# Side-chain replacements in a nanobody directed at a bacterial solute-binding protein family 5 domain-containing protein

This site posed a problem of mixed chemistry: a helix displayed greasy side chains among charged ones, beside a strand and aspartate-bearing loops. A binder had to cover the nonpolar surface while accommodating the charges around it. The target was a bacterial solute-binding protein family 5 domain-containing protein, possibly a single domain of it, and the binder was a 125-residue nanobody.

Target sequence: MINSHFQAVEKTINDDPLVITFDLERIYTSQIRAYIKGKINFADGTSLALFQHVQIAENGLDITDYRYHYMNADGQMIFRYDNAPHHREIETFPHHKHLQTGLQCAIMPTVKDILREIDLIIMEALI

Starting nanobody: QVQLVETGGGLVQTGGSLRLSCKASGRTSGIFGYGWFRQAPGKERDFVAKISRRYDETTYADSVKGRFTISRDNASNMVYLLMNNLKPEDTAVYYCAAVAVNRRSRREAELYLYWGQGTQVTVSS

In silico complex, binder last:
Amino acid sequence: MINSHFQAVEKTINDDPLVITFDLERIYTSQIRAYIKGKINFADGTSLALFQHVQIAENGLDITDYRYHYMNADGQMIFRYDNAPHHREIETFPHHKHLQTGLQCAIMPTVKDILREIDLIIMEALI
Amino acid sequence: QVQLVETGGGLVQTGGSLRLSCKASGRTSGIFGYGWFRQAPGKERDFVAKISRRYDETTYADSVKGRFTISRDNASNMVYLLMNNLKPEDTAVYYCAAVAVNRRSRREAELYLYWGQGTQVTVSS
Repeated sequence: MINSHFQAVEKTINDDPLVITFDLERIYTSQIRAYIKGKINFADGTSLALFQHVQIAENGLDITDYRYHYMNADGQMIFRYDNAPHHREIETFPHHKHLQTGLQCAIMPTVKDILREIDLIIMEALI
Repeated sequence: QVQLVETGGGLVQTGGSLRLSCKASGRTSGIFGYGWFRQAPGKERDFVAKISRRYDETTYADSVKGRFTISRDNASNMVYLLMNNLKPEDTAVYYCAAVAVNRRSRREAELYLYWGQGTQVTVSS
């Protein structure tokens, strides 16, 4: 269950034509808990730092913690999605999105949702 | 290299409709998005509509929202612009555009913007 989930994450990244290189590491902390972590580099010089922790539960696989941090070539944040429990005031707590302009409500994205948003940002810069 | 060829332009009366077609050929596997632009005489080329290849997300210029529809056929490498309720101010040469990634090596890629030759749309009063 965990292995097939991480394989699907890596396939989603590998299938994106805008991804030039990626380096992801799987760390199994127990038989039922693991995380995937690393960096994805895009054709325009932007990059995504990805962290996702998963746990086997009664009803399947839970994503318990995540951080998707997208940045320009200079390392400046373009956006970040995470569920760190620091913003109890928002309707989507603990899930939220950071922009240079501030914090937004956001539901938990999939990795595919993140890559879709990045694709649109890269396309917008060209057309 | 990618070639883009537009068809479907012509003369139409105000209130009429046209459908433009754009055929992409060549090294099309790297294409990740398409767009339509237009250029009226004496003016700069203006954005009309765009669509992402992978996600089919669409964006329109405010002046054409609700009247124009961009679409694509994945199997044929075609992109379309359906233009309804045409107005004289829509008169322009319409250009198909494609954005593509070309991998130079395992660690290097380049982004390219390709243009078609254009098709004339003339909307008469």

All structures and binding outcomes were predicted in silico, not measured. Numbering is sequential along each chain and follows no antibody scheme. Replacements were made in the nanobody, mainly in its binding loops (CDR1 to CDR3), and each design was compared with the running best, initially the starting sequence.

## 1. S52L and R107S

S52L in CDR2 with R107S in CDR3 was predicted to stabilize the complex. Ser52 had contacted only target Met123, whereas leucine also reached Asp119 and Leu120, plausibly covering more of the helix's nonpolar surface. Ser107 merely grazed target Thr21, against which arginine had rested. Binder Arg54 also gained a salt bridge to target Asp16. The replacements were not separated, and both entered the running best.

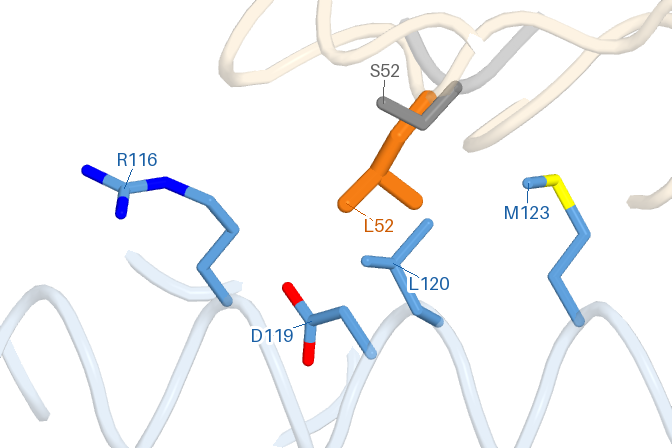
S52L beside target Asp119, Leu120 and Met123, with the old side chain gray, the new one orange and target residues blue. These views use one predicted model apiece and draw its polar contacts as dashes; the text counts only contacts that most of the models share.

## 2. R54Y and Y55E

With R54Y and Y55E in CDR2, predicted binding was much weaker. Position 54 gave up its salt bridge to target Asp16 and its hydrogen bond to the Thr12 backbone. Its new tyrosine lay against target Lys112 and Arg116, formerly the partners of binder Tyr55, while Glu55 found no lasting contact. Binder Arg53 took over the salt bridge, suggesting a rearranged loop.

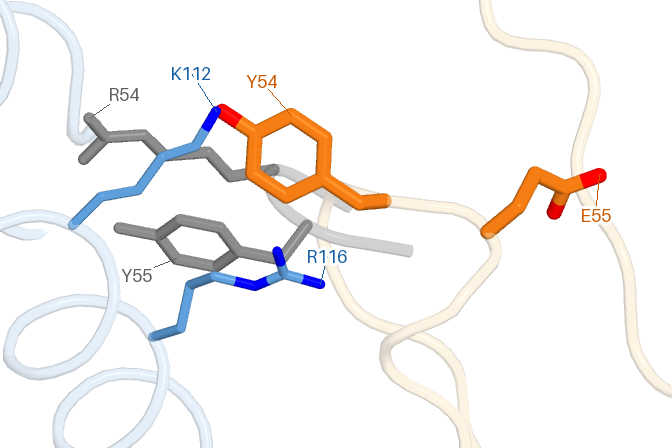
R54Y and Y55E near target Lys112 and Arg116, with the old binder overlaid on the new pose.

## 3. R103G and L111N

The CDR3 replacements R103G and L111N were predicted to be strongly deleterious. Arg103 had hydrogen-bonded to the backbone of target Val19 and Ile20, and Leu111 had covered target Ala43, Asp44 and Leu126. The variant could not be placed reliably, perhaps because glycine removed a polar anchor while asparagine removed a hydrophobic one.

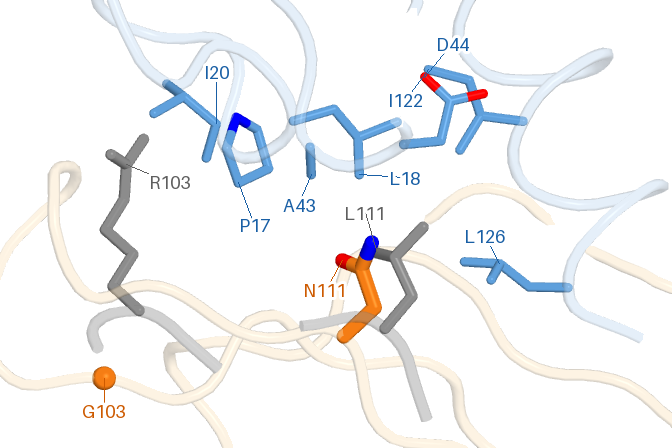
R103G and L111N with target Ile20, Ala43, Asp44 and Leu126.

## 4. V99A and R103P

Combining V99A and R103P in CDR3 was predicted to destabilize the complex severely. Val99 had sat against target Met123, Leu126 and Ile127, a patch that alanine would cover less fully. Proline could not supply the hydrogen bonds of binder Arg103 and would constrain the loop. No dependable model emerged to test either explanation.

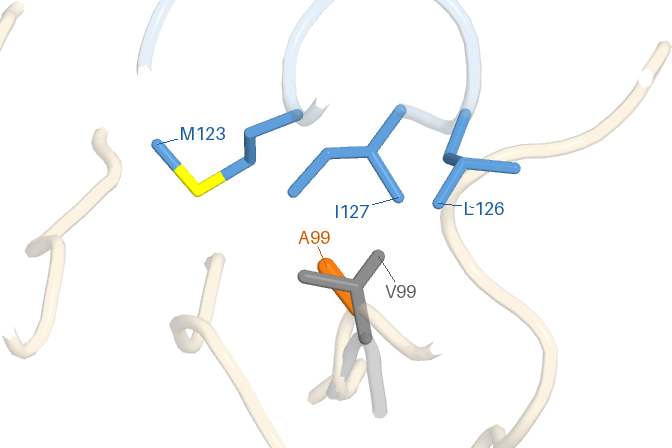
V99A near target Met123, Leu126 and Ile127, with the variant overlaid on the earlier pose.

## 5. E57D and L113Y

Predicted binding was much weaker with E57D in CDR2 and L113Y in CDR3. The shorter Asp57 formed a salt bridge with target Arg116 but no longer reached Leu120. Leu113 had rested against target Ile127, which tyrosine only brushed. The larger, more polar ring may have fitted poorly at this aliphatic end of the site.

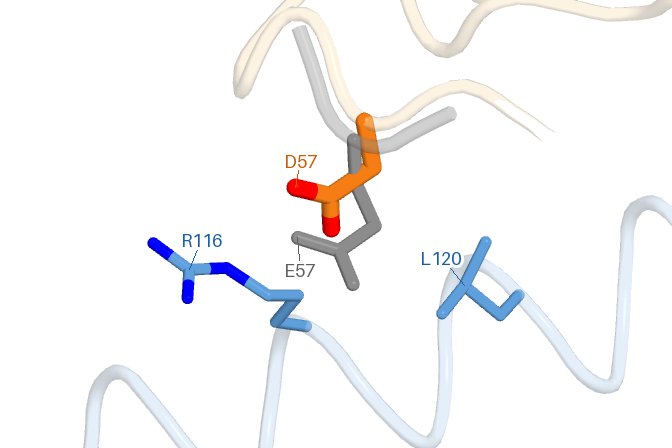
E57D beside target Arg116 and Leu120.

## 6. L52I and L111D

L52I together with L111D was predicted to be highly deleterious, and the binding geometry became uncertain. Isoleucine branches nearer the backbone than leucine and might have fitted target Leu120 and Met123 differently. Aspartate was the harsher chemical change, putting a negative charge where binder Leu111 had met target Asp44 and hydrophobic Leu126.

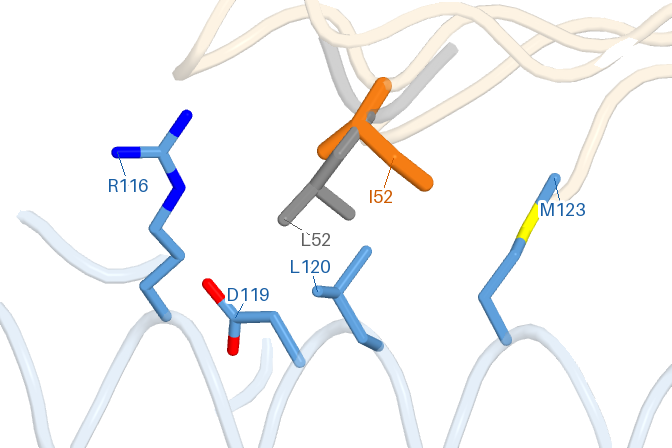
L52I with target Asp119, Leu120 and Met123.

## 7. R103D and L113F

The design carrying R103D and L113F had weaker predicted binding. Asp103 lost the hydrogen bonds to the backbone of target Val19 and Ile20, consistent with a carboxylate's inability to donate them. Phe113 preserved the contact with target Ile127, and binder Arg106 gained one with Ile20. Position 103 therefore seemed the likelier source of the loss.

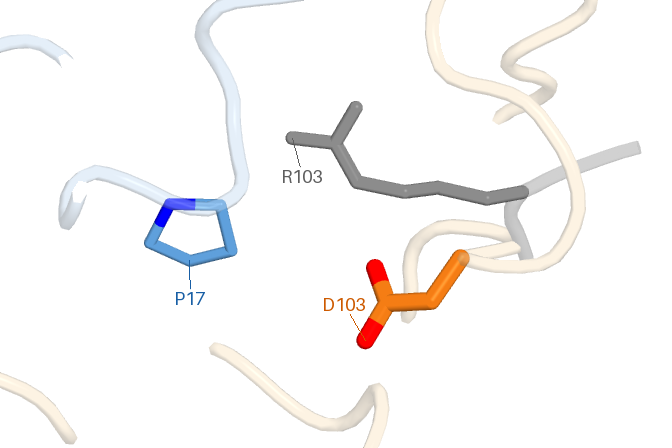
R103D near target Pro17, with the old binder overlaid on the new pose.

## 8. G33P and R54P

G33P in CDR1 and R54P in CDR2 were together predicted to destabilize the complex greatly. Gly33 had only skimmed target Met123, while Arg54 had engaged target Thr12, Asp15 and Asp16. The variant had no well-defined placement. Proline restricts backbone angles, so either loop may have been distorted.

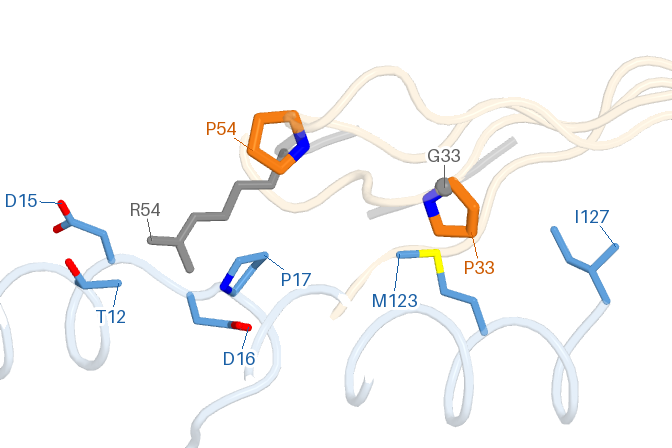
G33P and R54P with target Thr12, Asp15, Asp16 and Met123.

## 9. K50E and Y55N

The CDR2 pair K50E and Y55N was predicted to be strongly deleterious. Position 50 still touched target Met123, but its salt bridge with Glu124 became a close approach of negative charges, which probably repelled. Asn55 did not retain tyrosine's contacts with target Lys112 and Arg116, and binder Phe32 lost target Leu126.

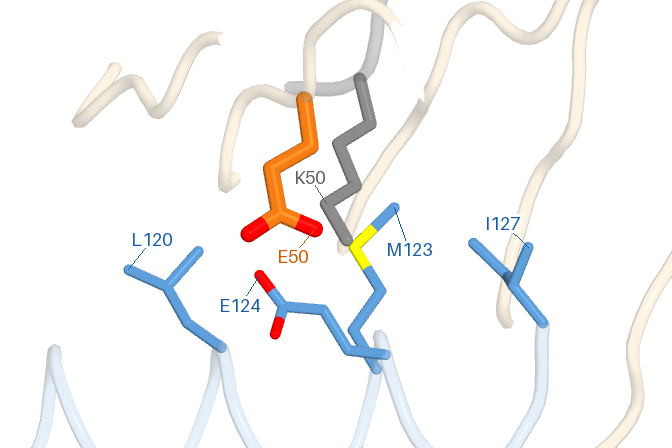
K50E beside target Met123, Glu124 and Ile127.

## 10. Y55R and A109G

Y55R with A109G gave much weaker predicted binding. Arg55 made no persistent contact where tyrosine had lain against target Lys112 and Arg116, possibly reflecting repulsion between positive charges. In CDR3, removing the Ala109 methyl group left little contact with target Ile20. Binder Phe32 and Leu52 also lost nonpolar contacts.

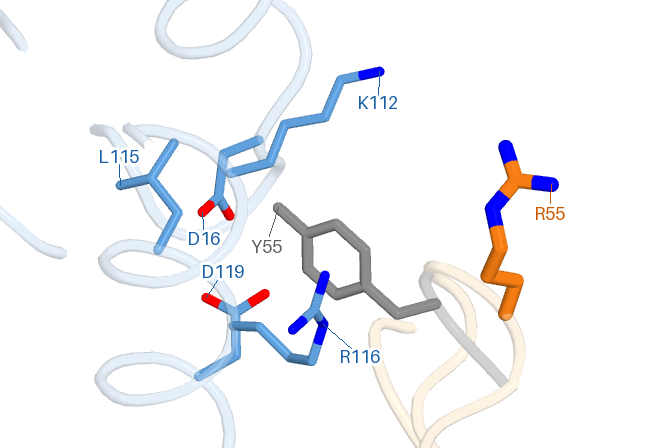
Y55R among target Asp16, Lys112, Arg116 and Asp119.

## 11. G35Y and L52R

A large predicted destabilization followed G35Y in CDR1 and L52R in CDR2. Tyrosine added considerable bulk where glycine had just reached target Ile127, and arginine brought charge to the contact with target Leu120 and Met123. Crowding or an unsatisfied charge could have been responsible, but the modelled arrangement was too uncertain to say.

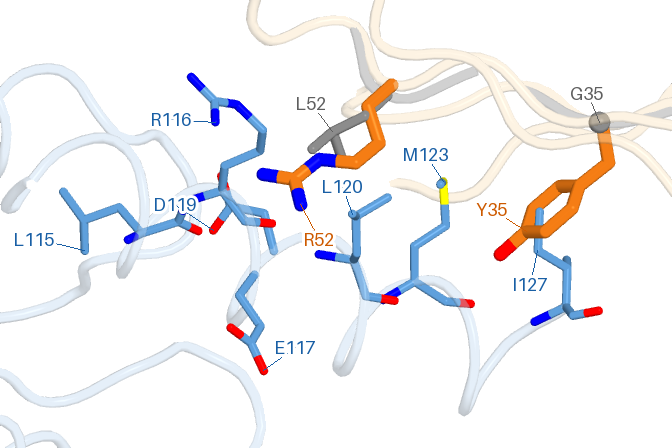
G35Y and L52R near target Leu120, Met123 and Ile127, with the variant overlaid on the earlier pose.

## 12. K50V and L113Y

K50V combined with L113Y was predicted to be markedly deleterious. Val50 kept contact with target Met123 but could not form the Glu124 salt bridge. Position 113 exchanged target Ile127 for Leu126, and binder Phe32, Leu52 and Glu57 each lost a nonpolar partner. New contacts from binder Phe47 and Thr59 apparently did not compensate.

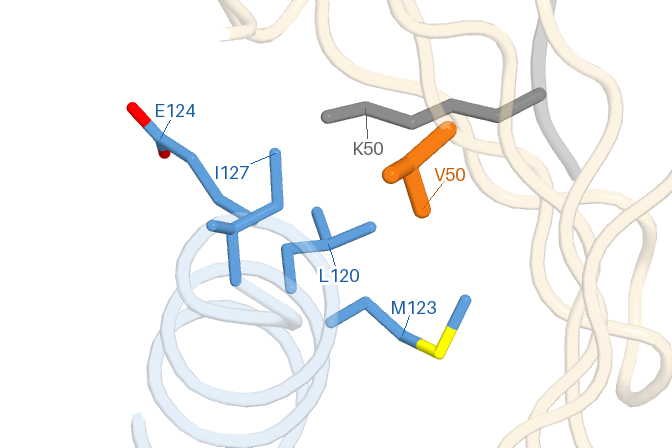
K50V beside target Met123, Glu124 and Ile127.

## 13. L52W and R103H

For L52W with R103H, predicted binding was far weaker. Tryptophan retained target Asp119, Leu120 and Met123. His103 still touched target Ile20 but hydrogen-bonded to the Pro17 backbone instead of Val19 and Ile20, and binder Arg54 lost its salt bridge. These modest shifts did not readily explain so large a loss.

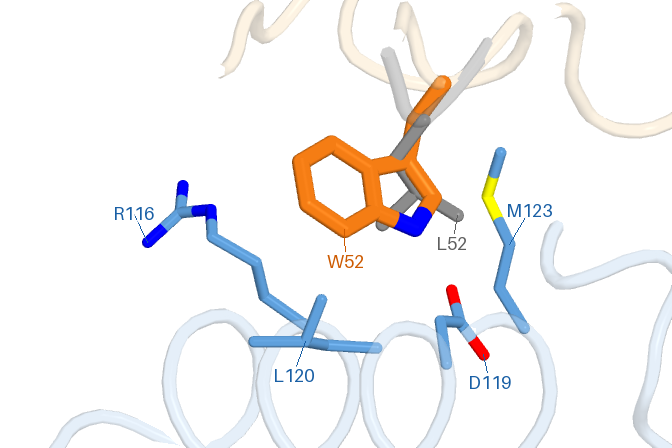
L52W against target Asp119, Leu120 and Met123.

## 14. L52S and R54I

The reversion L52S, paired with R54I, was predicted to destabilize the complex. Serine hydrogen-bonded to target Asp119 but abandoned Leu120 and Met123. Ile54 touched target Pro17 in place of arginine's polar contacts. Binder Phe32 and Val99 lost target Leu126 and Met123, respectively, so reduced hydrophobic coverage offered a plausible explanation.

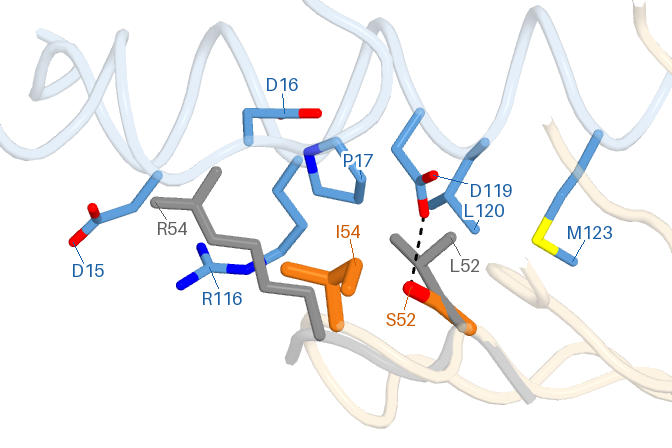
L52S and R54I with target Asp16, Pro17, Asp119, Leu120 and Met123.

## 15. F32V and G33E

The CDR1 replacements F32V and G33E were predicted to be severely deleterious. Phe32 had spanned target Leu18, Met123 and Leu126, a reach that valine would struggle to match. Glutamate added bulk and charge beside the same nonpolar patch. Both remained possible causes, as the complex could not be modelled with confidence.

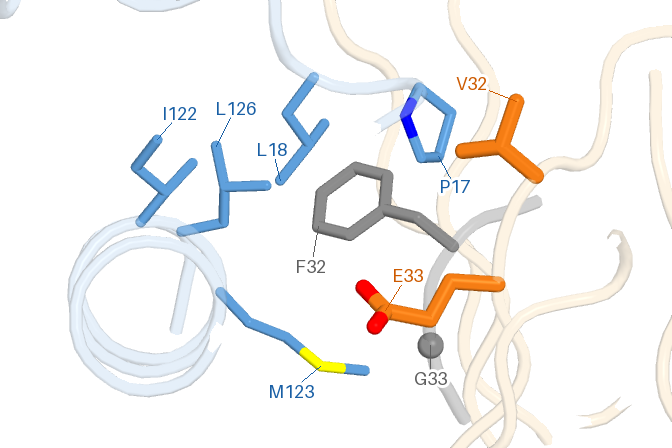
F32V and G33E near target Leu18, Met123 and Leu126.

## 16. Y34F and R54H

Y34F in CDR1 with R54H in CDR2 was predicted to be beneficial. Position 34 remained in marginal contact with target Met123 and Ile127. His54 settled against target Pro17, relinquishing the Thr12 hydrogen bond and Asp16 salt bridge, which were thus dispensable here. Binder Tyr55 gained a hydrogen bond to target Asp16 and contact with Asp119, so histidine may have made room for its neighbor. Both replacements joined the running best, their separate effects unresolved.

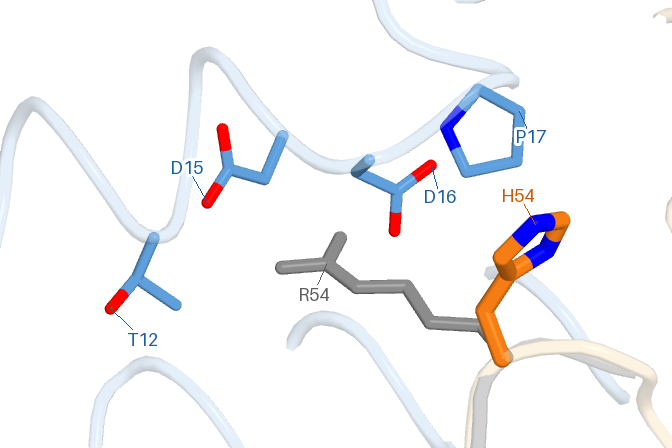
R54H beside target Thr12, Asp15, Asp16 and Pro17.

## 17. R53V and E57D

Predicted binding was stronger with R53V and E57D in CDR2. Neither residue at position 53 held a lasting target contact. Asp57 kept the salt bridge to target Arg116 while losing Leu120. Binder Phe32 gained target Pro17 and His54 gained Asp15, but Phe32 and Lys50 shed other contacts, leaving the improvement without a clear explanation. Both replacements were carried forward. Since E57D was tolerated here, suspicion in design 5 fell more on L113Y, although the backgrounds differed.

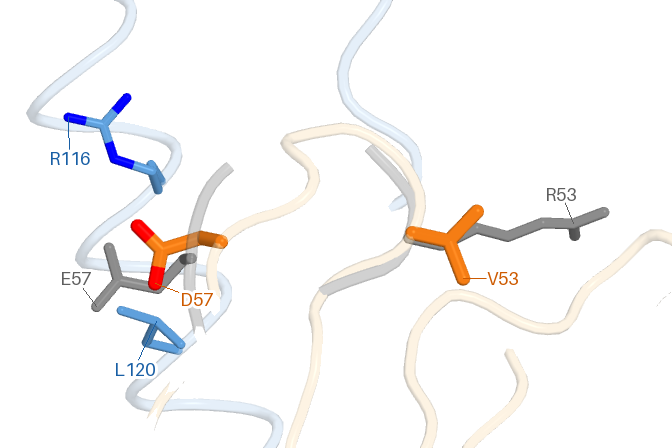
E57D with target Arg116 and Leu120.

## 18. I51Y and Y55E

I51Y and Y55E in CDR2 were predicted to destabilize the complex. Position 51 remained at the fringe of target Met123. Tyr55 had hydrogen-bonded to target Asp16 and lain against Lys112, Leu115, Arg116 and Asp119. Glutamate retained only Arg116 and sat close to target Asp16 and Asp119, where repulsion probably contributed.

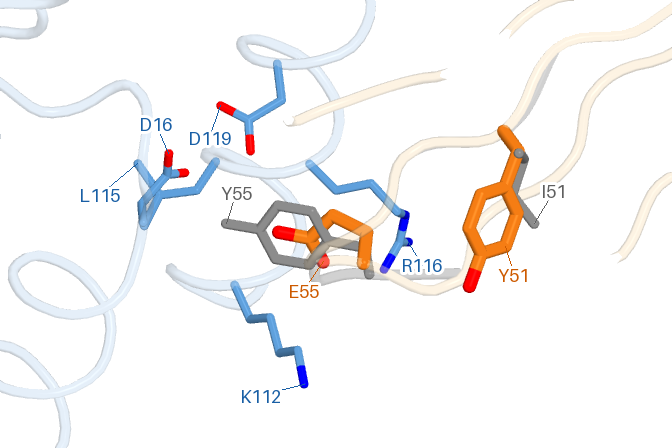
Y55E among target Asp16, Lys112, Leu115, Arg116 and Asp119.

## The final design and the preferences of the site

Design 17 was the best overall, carrying Y34F, S52L, R53V, R54H, E57D and R107S. Its predicted binding was much stronger than that of the starting nanobody, and its interface was modelled with confidence.

Final nanobody: QVQLVETGGGLVQTGGSLRLSCKASGRTSGIFGFGWFRQAPGKERDFVAKILVHYDDTTYADSVKGRFTISRDNASNMVYLLMNNLKPEDTAVYYCAAVAVNRRSRSEAELYLYWGQGTQVTVSS

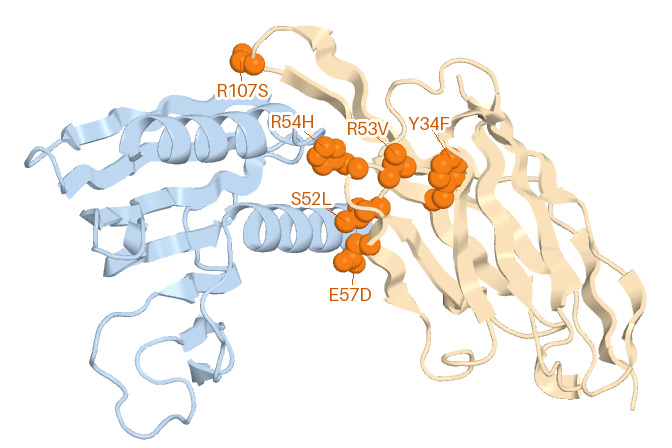
The final complex, with the target pale blue, the binder pale orange and side chains that differ from the start as orange spheres.

Because replacements came in pairs, preferences at single positions remained inferences. The predictions favored hydrophobic coverage of the target's helix and terminus: an aromatic at binder position 32 over target Pro17, Leu18, Met123 and Leu126, leucine at 52 against Leu120, and aliphatic side chains at 99, 111 and 113 around Leu126 and Ile127. Binder Phe37 and Ala109, never tested alone, added cover at target Ile127 and Ile20, respectively.

Around this core, the predictions favored binder Lys50 opposite target Glu124, an acid at 57 opposite target Arg116, and Arg103 hydrogen-bonding to the target's Ile20 backbone. Tyrosine suited position 55, probably because it could lie along the helix and donate a hydrogen bond to target Asp16 without adding charge, and histidine was accommodated beside it at 54. The predictions disfavored designs with acids facing target carboxylates, smaller or polar residues at the hydrophobic contacts, tyrosine at 113, or proline and added bulk at the CDR1 glycines, as well as every design that replaced Lys50, Tyr55 or Arg103.